A binder for the bacterial large ribosomal subunit protein uL24 faces a mixed chemical problem. At this site, exposed strands carry greasy leucines, isoleucines and valines right beside lysines, arginines and glutamates. A partner has to cover the nonpolar surface without stranding a buried charge or hydrogen-bonding group.

The target sequence is: MSNFEKNAKHPVLGSKIRKGDKVYVITGKDKGKTGSVLRVYGKTGRVLIQGINLVKKHVKPGKVSKEGGIINVEKSIAISNVMLFNDKLDRPVRLGFKLVDAKKYRLIRKNGEVLEK

The binder is a nanobody (VHH), which starts as: EVQLVESGGGVVQPGRSLRLSCAASGFTLSDYWMHWVRQAPGKGLEWIGNIFGDGGTDYNPSLKSLVTISRDDSTNTLYLQMNSLRAEDTAIYYCARVDFPDDPDDDDGYRFSWGKGTLVTVSS

The predicted pose of the binder on its target:
Amino acid sequence: MSNFEKNAKHPVLGSKIRKGDKVYVITGKDKGKTGSVLRVYGKTGRVLIQGINLVKKHVKPGKVSKEGGIINVEKSIAISNVMLFNDKLDRPVRLGFKLVDAKKYRLIRKNGEVLEK
Amino acid sequence: EVQLVESGGGVVQPGRSLRLSCAASGFTLSDYWMHWVRQAPGKGLEWIGNIFGDGGTDYNPSLKSLVTISRDDSTNTLYLQMNSLRAEDTAIYYCARVDFPDDPDDDDGYRFSWGKGTLVTVSS
């Protein structure tokens, strides 16, 4: 069965990770780490997470520094590589949606708990 | 407008400790990666470390045992604690705010907002 058909019949409407969420990295070099979402790039399906995928950036010479230097910053990762981390359950969780008065709310699939954000 | 004002620099004897401050206005410190960097005379920028969010920090491995970065969210002030100062720690010390790219594939899209710097001179 294709992922498309599974997703079309499931209450989950896709990843709903938002800025400020605590997330868990499920694959890659940072697997097992958690961090707060700094930014979601919805158009490209990428996410920027505190302390995850740190890269070195060369800061070019300018007003502050005549010679520049190297600073560590986060680079985005694919949003498919993360899951929401629920502090209450102390584990990653899968999300779904629930409509209440035509408003879409996130919920935890396993127990149905509605996330107000 | 974003402002960063470093303070706490001055002349200090070798072996002593010093705490630098960076007062931020126009934004909330905990919403951004905040960095300390320094520039010794005739040298390029040297990254010291950073702090973000819940207070997590990373440090330049060569400086890790000598420095501690902390933040007071109630005063929106960033701190750099430096211990066992040496002559080679003489530098202008800057705090910096990082703005991430709008396009995640644009590696040149990072922007840095800098303070004016505070001079630390380690001298007997």
């Amino acid at each position: 069965m294709s992922n498309f058909e599974k997703n079309a019949k499931h209450p989950v409407l896709g990843s709903k990770i938002r800025k400020g969420d605590k997330v868990y990295v499920i694959t890659g070099k940072d697997k097992g780490k958690t961090g707060s979402v700094l930014r979601v790039y919805g158009k490209t399906g990428r996410v920027l997470i505190q302390g995850i995928n740190l890269v070195k950036k060369h800061v070019k010479p300018g007003k502050v520094s005549k010679e520049g230097g190297i600073i560590n910053v986060e680079k985005s990762i694919a949003i498919s590589n993360v899951m929401l981390f629920n502090d209450k359950l102390d584990r990653p969780v899968r999300l779904g949606f629930k409509l209440v008065d035509a408003k879409k709310y996130r919920l935890i699939r396993k127990n149905g708990e509605v996330l107000e954000k | 407008e974003v402002q960063l004002v470093e303070s706490g620099g001055g002349v200090v004897q070798p072996g002593r400790s010093l705490r630098l401050s960076c007062a931020a206005s126009g934004f909330t410190l905990s919403d951004y990666w905040m960095h300390w960097v320094r520039q010794a005379p005739g040298k390029g920028l040297e990254w010291i470390g950073n702090i973000f969010g819940d207070g997590g920090t990373d440090y330049n491995p060569s400086l890790k045992s000598l420095v501690t970065i902390s933040r007071d969210d109630s005063t929106n002030t960033l701190y750099l604690q430096m211990n066992s100062l040496r002559a080679e720690d003489t530098a202008i010390y800057y705090c910096a705010r990082v703005d991430f790219p709008d396009d995640p594939d644009d590696d040149d899209g990072y922007r840095f907002s800098w303070g004016k710097g505070t001079l630390v001179t380690v001298s007997s």

Numbering runs sequentially along each chain and follows no antibody scheme. All the structures and binding outcomes here come from prediction, and none has been measured.

The first mutant puts asparagine in place of Trp33 in CDR1 and tyrosine in place of Pro101 in CDR3. Compared with the starting design, binding probably deteriorates. Trp33 lies against the target's Gln50, Gly51 and Glu74 and hydrogen-bonds to that glutamate, while the backbone of Pro101 bonds to target Arg39 and Tyr41. The mutant cannot be placed reliably on the target, and neither substitution can be blamed alone. The starting design remains the running best.

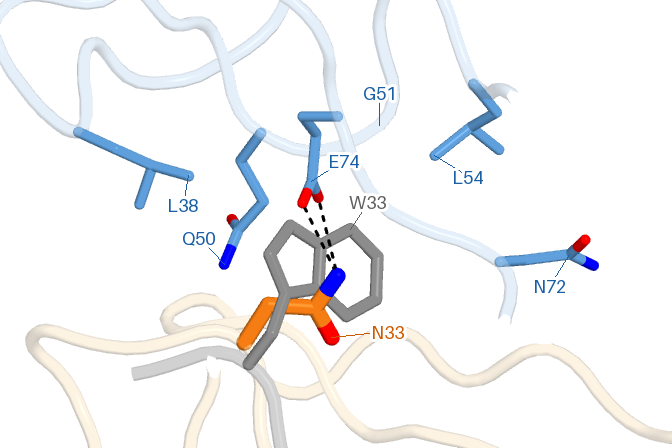
Asparagine (orange) in place of Trp33 (gray), with target residues in blue, including Gln50, Gly51 and Glu74. The close-ups each come from a single predicted structure, whose polar contacts are dashed; the text follows the consensus of the predictions, so the two can differ.

Tryptophan in place of Tyr110, in CDR3, computes as negative for binding. The tyrosine rests on the target's Lys57 and Val73 and hydrogen-bonds to the backbone of its Glu74. No dependable pose emerges for tryptophan, but a bulkier ring with no hydroxyl plausibly cannot do both jobs.

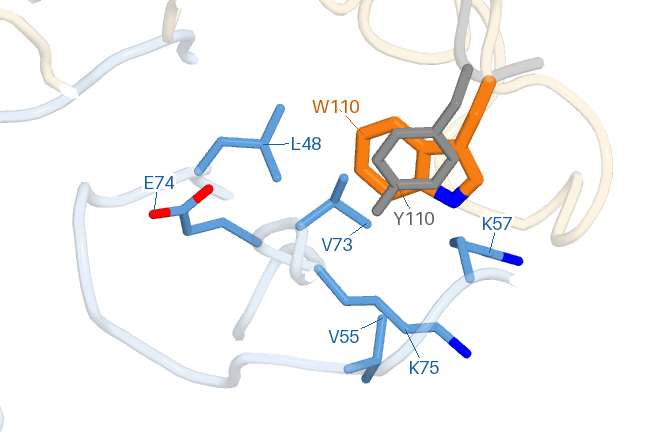
Tryptophan in place of Tyr110, near target Lys57, Val73 and Glu74.

Lysine in place of Tyr110 is predicted to be very harmful to binding. The binder's position becomes uncertain, so the reason is an inference: lysine gives up the ring and hydroxyl, and would bring a positive charge near the target's Lys57 and Lys75.

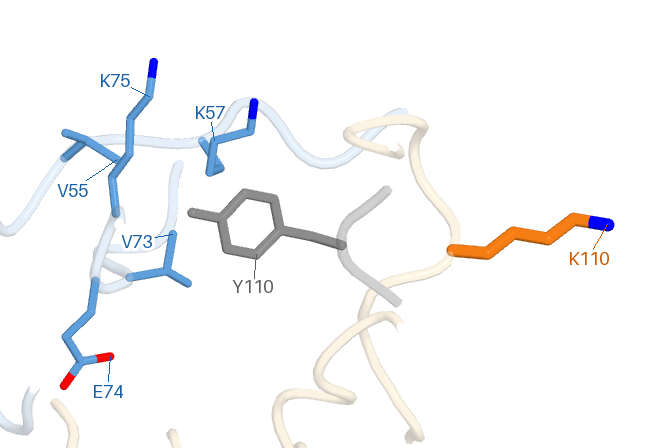
Lysine in place of Tyr110, laid onto the earlier design's pose beside target Lys57, Val73 and Lys75.

With aspartate in place of Tyr110, predicted affinity falls. Again there is no trustworthy pose. A negative charge might seem to suit the target's nearby lysines, but it apparently cannot replace a ring that covers target Val73 and holds out a hydroxyl to the strand's backbone.

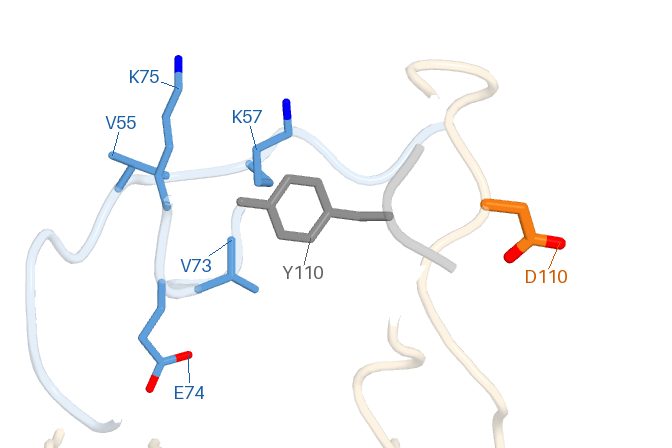
Aspartate in place of Tyr110, laid onto the earlier design's pose beside target Lys57, Glu74 and Lys75.

A mutant with threonine in place of Val98 and leucine in place of Phe100, both in CDR3, is expected to engage the target less strongly than the running best. Val98 touches target Val73, and Phe100 spreads over target Leu38, Leu48 and Glu74. The new contacts cannot be read with confidence. Added polarity at 98, a smaller side chain at 100, or both could weaken the nonpolar packing.

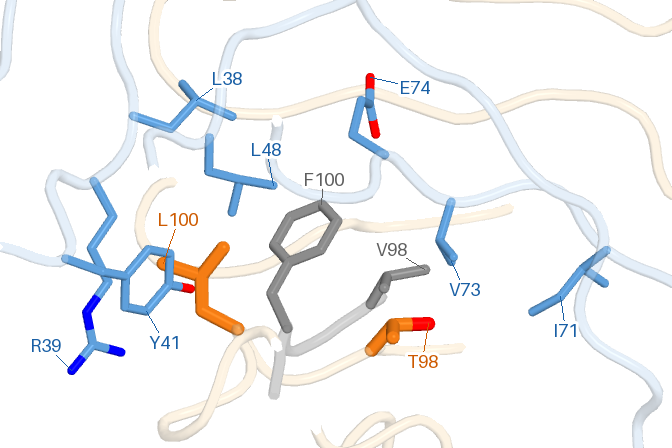
Threonine in place of Val98 and leucine in place of Phe100, with target Leu38, Leu48, Val73 and Glu74.

For the mutant with glutamate in place of Phe112, in CDR3, predicted binding deteriorates sharply. The phenylalanine sits on a hydrophobic patch formed by the target's Val59, Ile71 and Val73. Although the mutant has no settled pose, a carboxylate there would presumably shed water and find no polar partner in return.

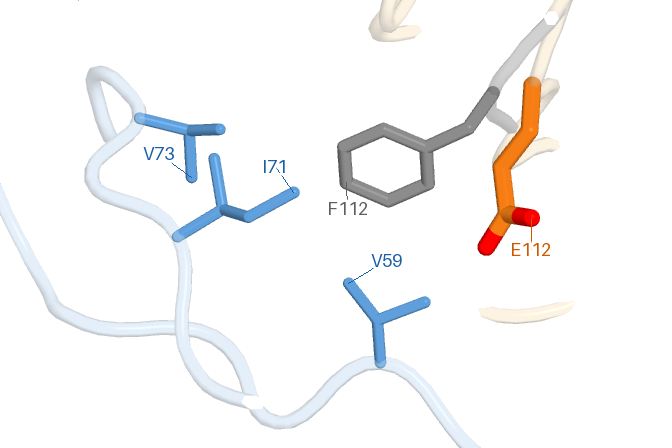
Glutamate in place of Phe112, laid onto the earlier design's pose against target Val59, Ile71 and Val73.

Threonine in place of Asp58 in CDR2, together with threonine in place of Asp102 in CDR3, computes as positive for binding. Asp58 only grazes target Leu54. Thr58 packs against the target's Gly51 and Leu54 and hydrogen-bonds to its Gln50, Glu74 and Gly51 backbone, and the binder's Asn50 also gains a bond to Glu74. Thr102 gives up a salt bridge to target Arg39 and merely brushes that residue and Tyr41, while binder Val98 and Phe112 lose touch with target Val73.

The contacts suggest that a neutral hydroxyl suits the surroundings of target Glu74 better than another acid does, though neither substitution is tested alone. Both are carried forward in the new running best.

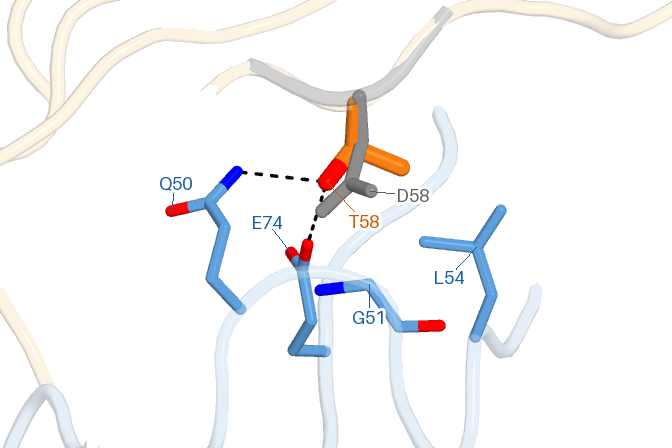
Threonine in place of Asp58, with the old binder laid onto the new pose, near target Gln50, Gly51, Leu54 and Glu74.

Valine in place of Trp33 is predicted to be beneficial. In the running best, the tryptophan leans on the target's Leu38, Val73 and Glu74, whereas valine reaches only Leu38. Elsewhere, binder Phe112 regains target Val73 and binder Phe52 meets target Ser36, although Thr58 slips off target Leu54. A compact nonpolar side chain may let its neighbours settle more comfortably. Val33 is kept.

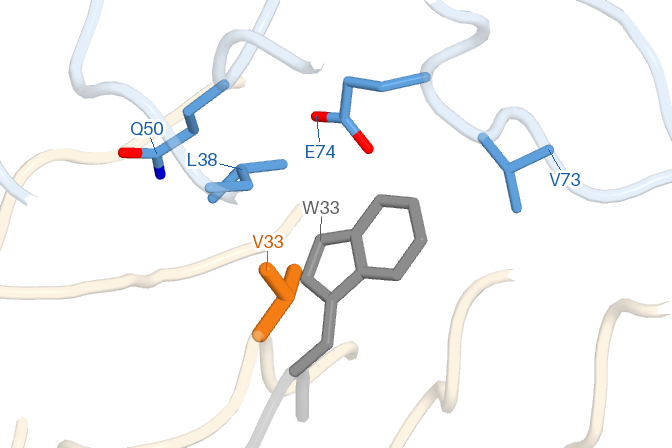
Valine in place of Trp33, with target Leu38, Gln50, Val73 and Glu74.

With glycine in place of Phe52, in CDR2, modelled affinity rises. The ring covers the target's Ser36, Leu38 and Gln50, while glycine hardly reaches Gln50. In exchange, binder Asp54 gains a hydrogen bond to target Ser36, and Thr58 returns to target Leu54. Removing the side chain may give the loop the room or flexibility to fit better as a whole. Gly52 joins the running best.

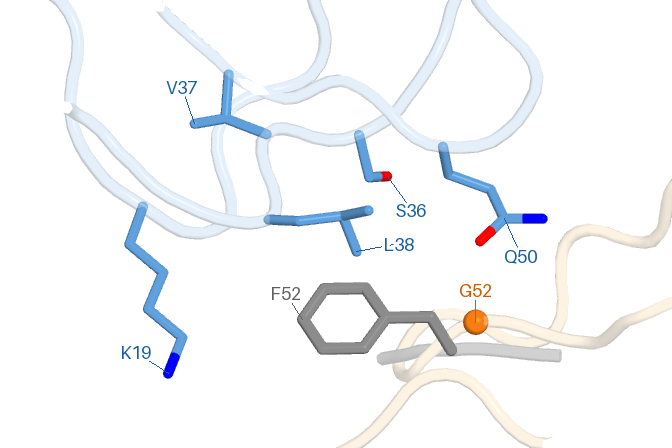
Glycine in place of Phe52, with target Ser36, Leu38 and Gln50.

A mutant with glutamate in place of Asp54 in CDR2 and glutamate in place of Thr102 in CDR3 is expected to engage the target about as strongly as the running best. Glu54 still touches target Ser36 but loses the hydrogen bond, and Glu102 turns a glancing contact with target Arg39 into a salt bridge. The effects may cancel, or both may be small. Neither substitution is kept.

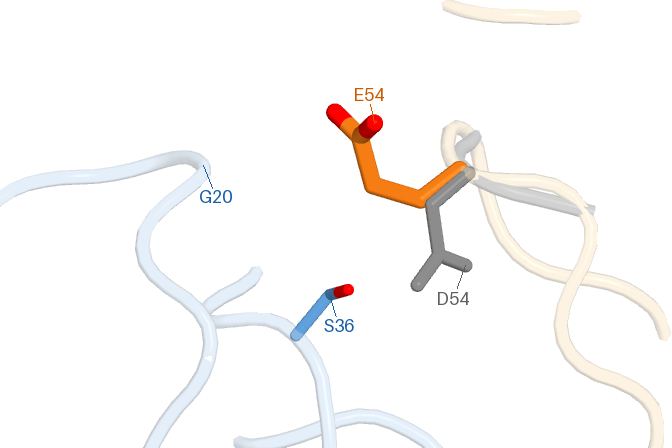
Glutamate in place of Asp54, with target Gly20 and Ser36.

For the mutant with threonine in place of Gly52, computed binding weakens. Threonine packs against target Gln50 and hydrogen-bonds to it, which looks like a gain over glycine. However, the bonds from binder Asn50 to target Glu74 and from the binder's Gly56 backbone to target Gln50 disappear. The new contact seems to cost more than it brings, and Gly52 stays.

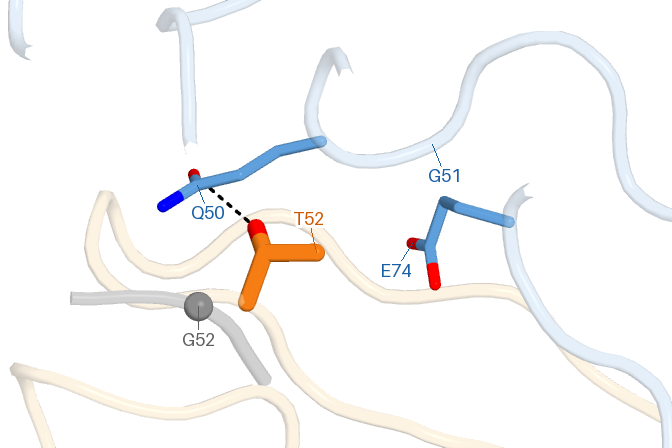
Threonine in place of Gly52, with target Gln50, Gly51 and Glu74.

Asparagine in place of Gly56, in CDR2, computes as flat for binding. Either residue bonds to target Gln50 through its backbone, which probably explains why the side chain matters little. The running best is unchanged.

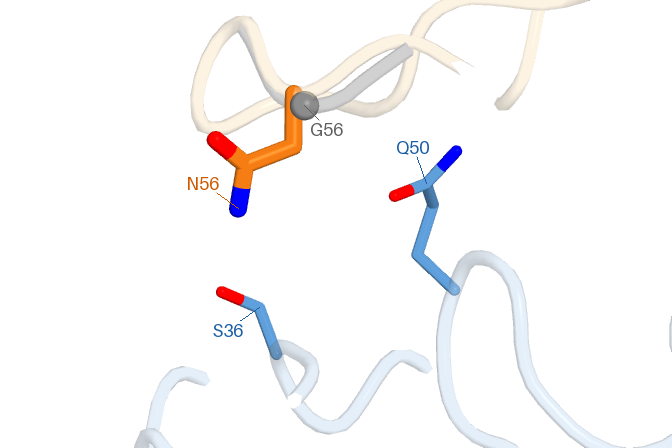
Asparagine in place of Gly56, with target Ser36 and Gln50.

Glycine in place of Asp54 is predicted to be inconsequential. Aspartate touches target Ser36 and hydrogen-bonds to it, while glycine makes no lasting contact. That bond appears to be worth little, perhaps because water serves the serine equally well. Asp54 is retained.

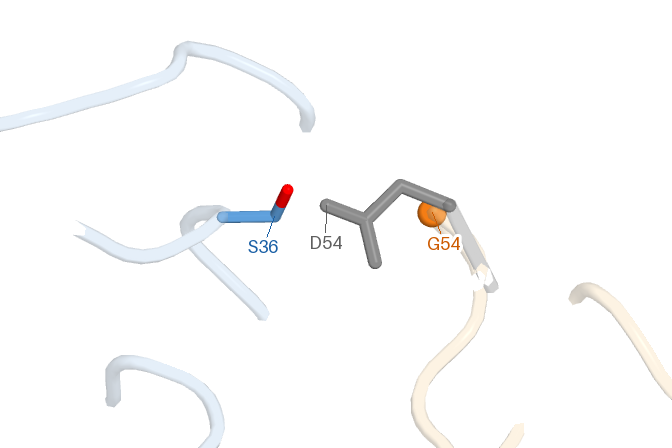
Glycine in place of Asp54, beside target Ser36.

With glutamine in place of Gly52, predicted affinity falls. Like threonine, glutamine adds packing and a hydrogen bond at target Gln50, and again binder Asn50 loses its bond to target Glu74. The changes spread further: binder Val37 and Thr58 leave target Ile71 and Leu54 respectively, while binder Leu45 picks up target Pro61 and Gly69, and Phe112 reaches target Val59. A side chain at 52 seems to disturb the surrounding fit, so glycine remains.

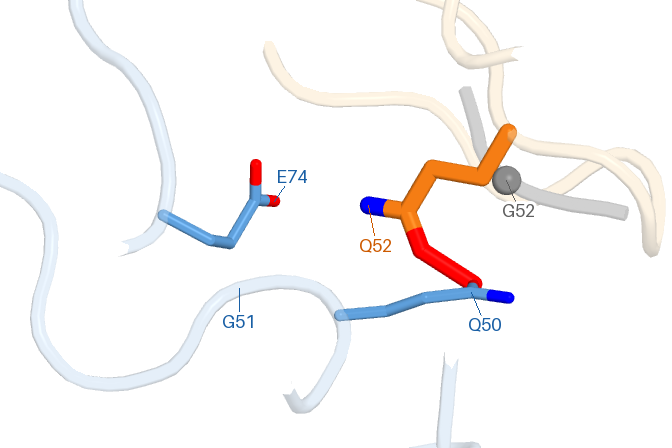
Glutamine in place of Gly52, with target Gln50, Gly51 and Glu74.

A mutant with phenylalanine in place of Tyr110 and valine in place of Phe112 is expected to engage the target less strongly than the running best. Phe110 keeps target Val73 and adds Lys57, but lacks the tyrosine's bond to the target's Glu74 backbone. Val112 only skims target Ile71, where the ring covered both Ile71 and Val73. Binder Val98 regains target Val73, apparently without making up the difference. Either substitution could be responsible, and neither is kept.

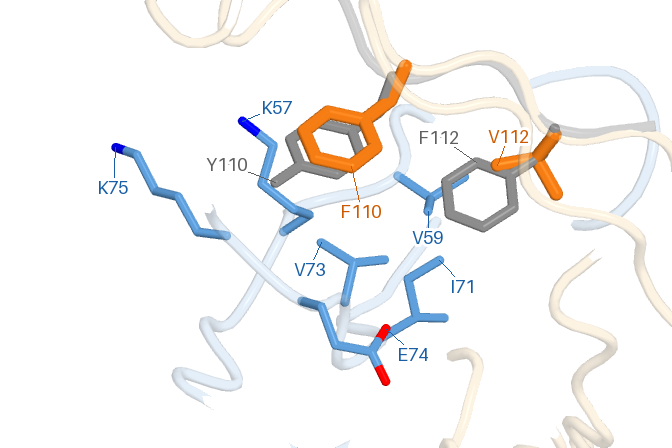
Phenylalanine in place of Tyr110 and valine in place of Phe112, with target Lys57, Ile71, Val73 and Glu74.

For the mutant with leucine in place of Asp107, in CDR3, predicted binding persists essentially unchanged. The backbone hydrogen bond to target Lys57 survives, and the salt bridge with target Lys75 gives way to packing against the same residue. Lysine offers a hydrocarbon stem as well as a charged tip, so either contact may serve. Asp107 stays.

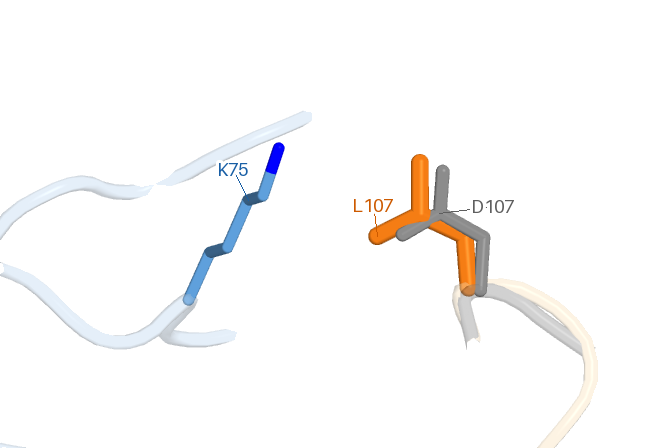
Leucine in place of Asp107, beside target Lys75.

The best design overall carries Val33, Gly52, Thr58 and Thr102. It is predicted to bind far better than the starting design, with moderate confidence in the modelled interface.

Its sequence is: EVQLVESGGGVVQPGRSLRLSCAASGFTLSDYVMHWVRQAPGKGLEWIGNIGGDGGTTYNPSLKSLVTISRDDSTNTLYLQMNSLRAEDTAIYYCARVDFPTDPDDDDGYRFSWGKGTLVTVSS

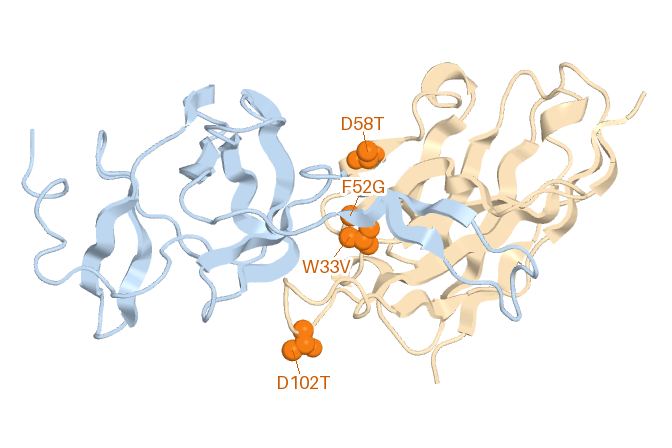
The whole final complex, with the target pale blue, the binder pale orange and the side chains that differ from the start as orange spheres.

The predictions favor a binder that covers this target's nonpolar strands with CDR3 aromatics. The clearest cases are Tyr110, which rests on target Val73 and bonds to the Glu74 backbone, and Phe112, on target Ile71 and Val73. Phe100 covers target Leu38 and Leu48, though it is only varied in a pair. The framework's Val37, Leu45, Trp47, Tyr94 and Trp114 extend the packing along the target from Val59 to Asn72, but their importance is untested.

Around the target's Leu38, Gln50 and Glu74, the predictions favor small binder residues: valine at 33, glycine at 52 and, as part of a pair with Thr102, threonine at 58, leaving Asn50 able to hydrogen-bond to the target. Binder positions 54, 56 and 107 tolerate the substitutions tried. What the predictions discourage is a charge at 110, an acid at 112, a larger ring at 110, and a side chain at 52, even one that makes a hydrogen bond of its own.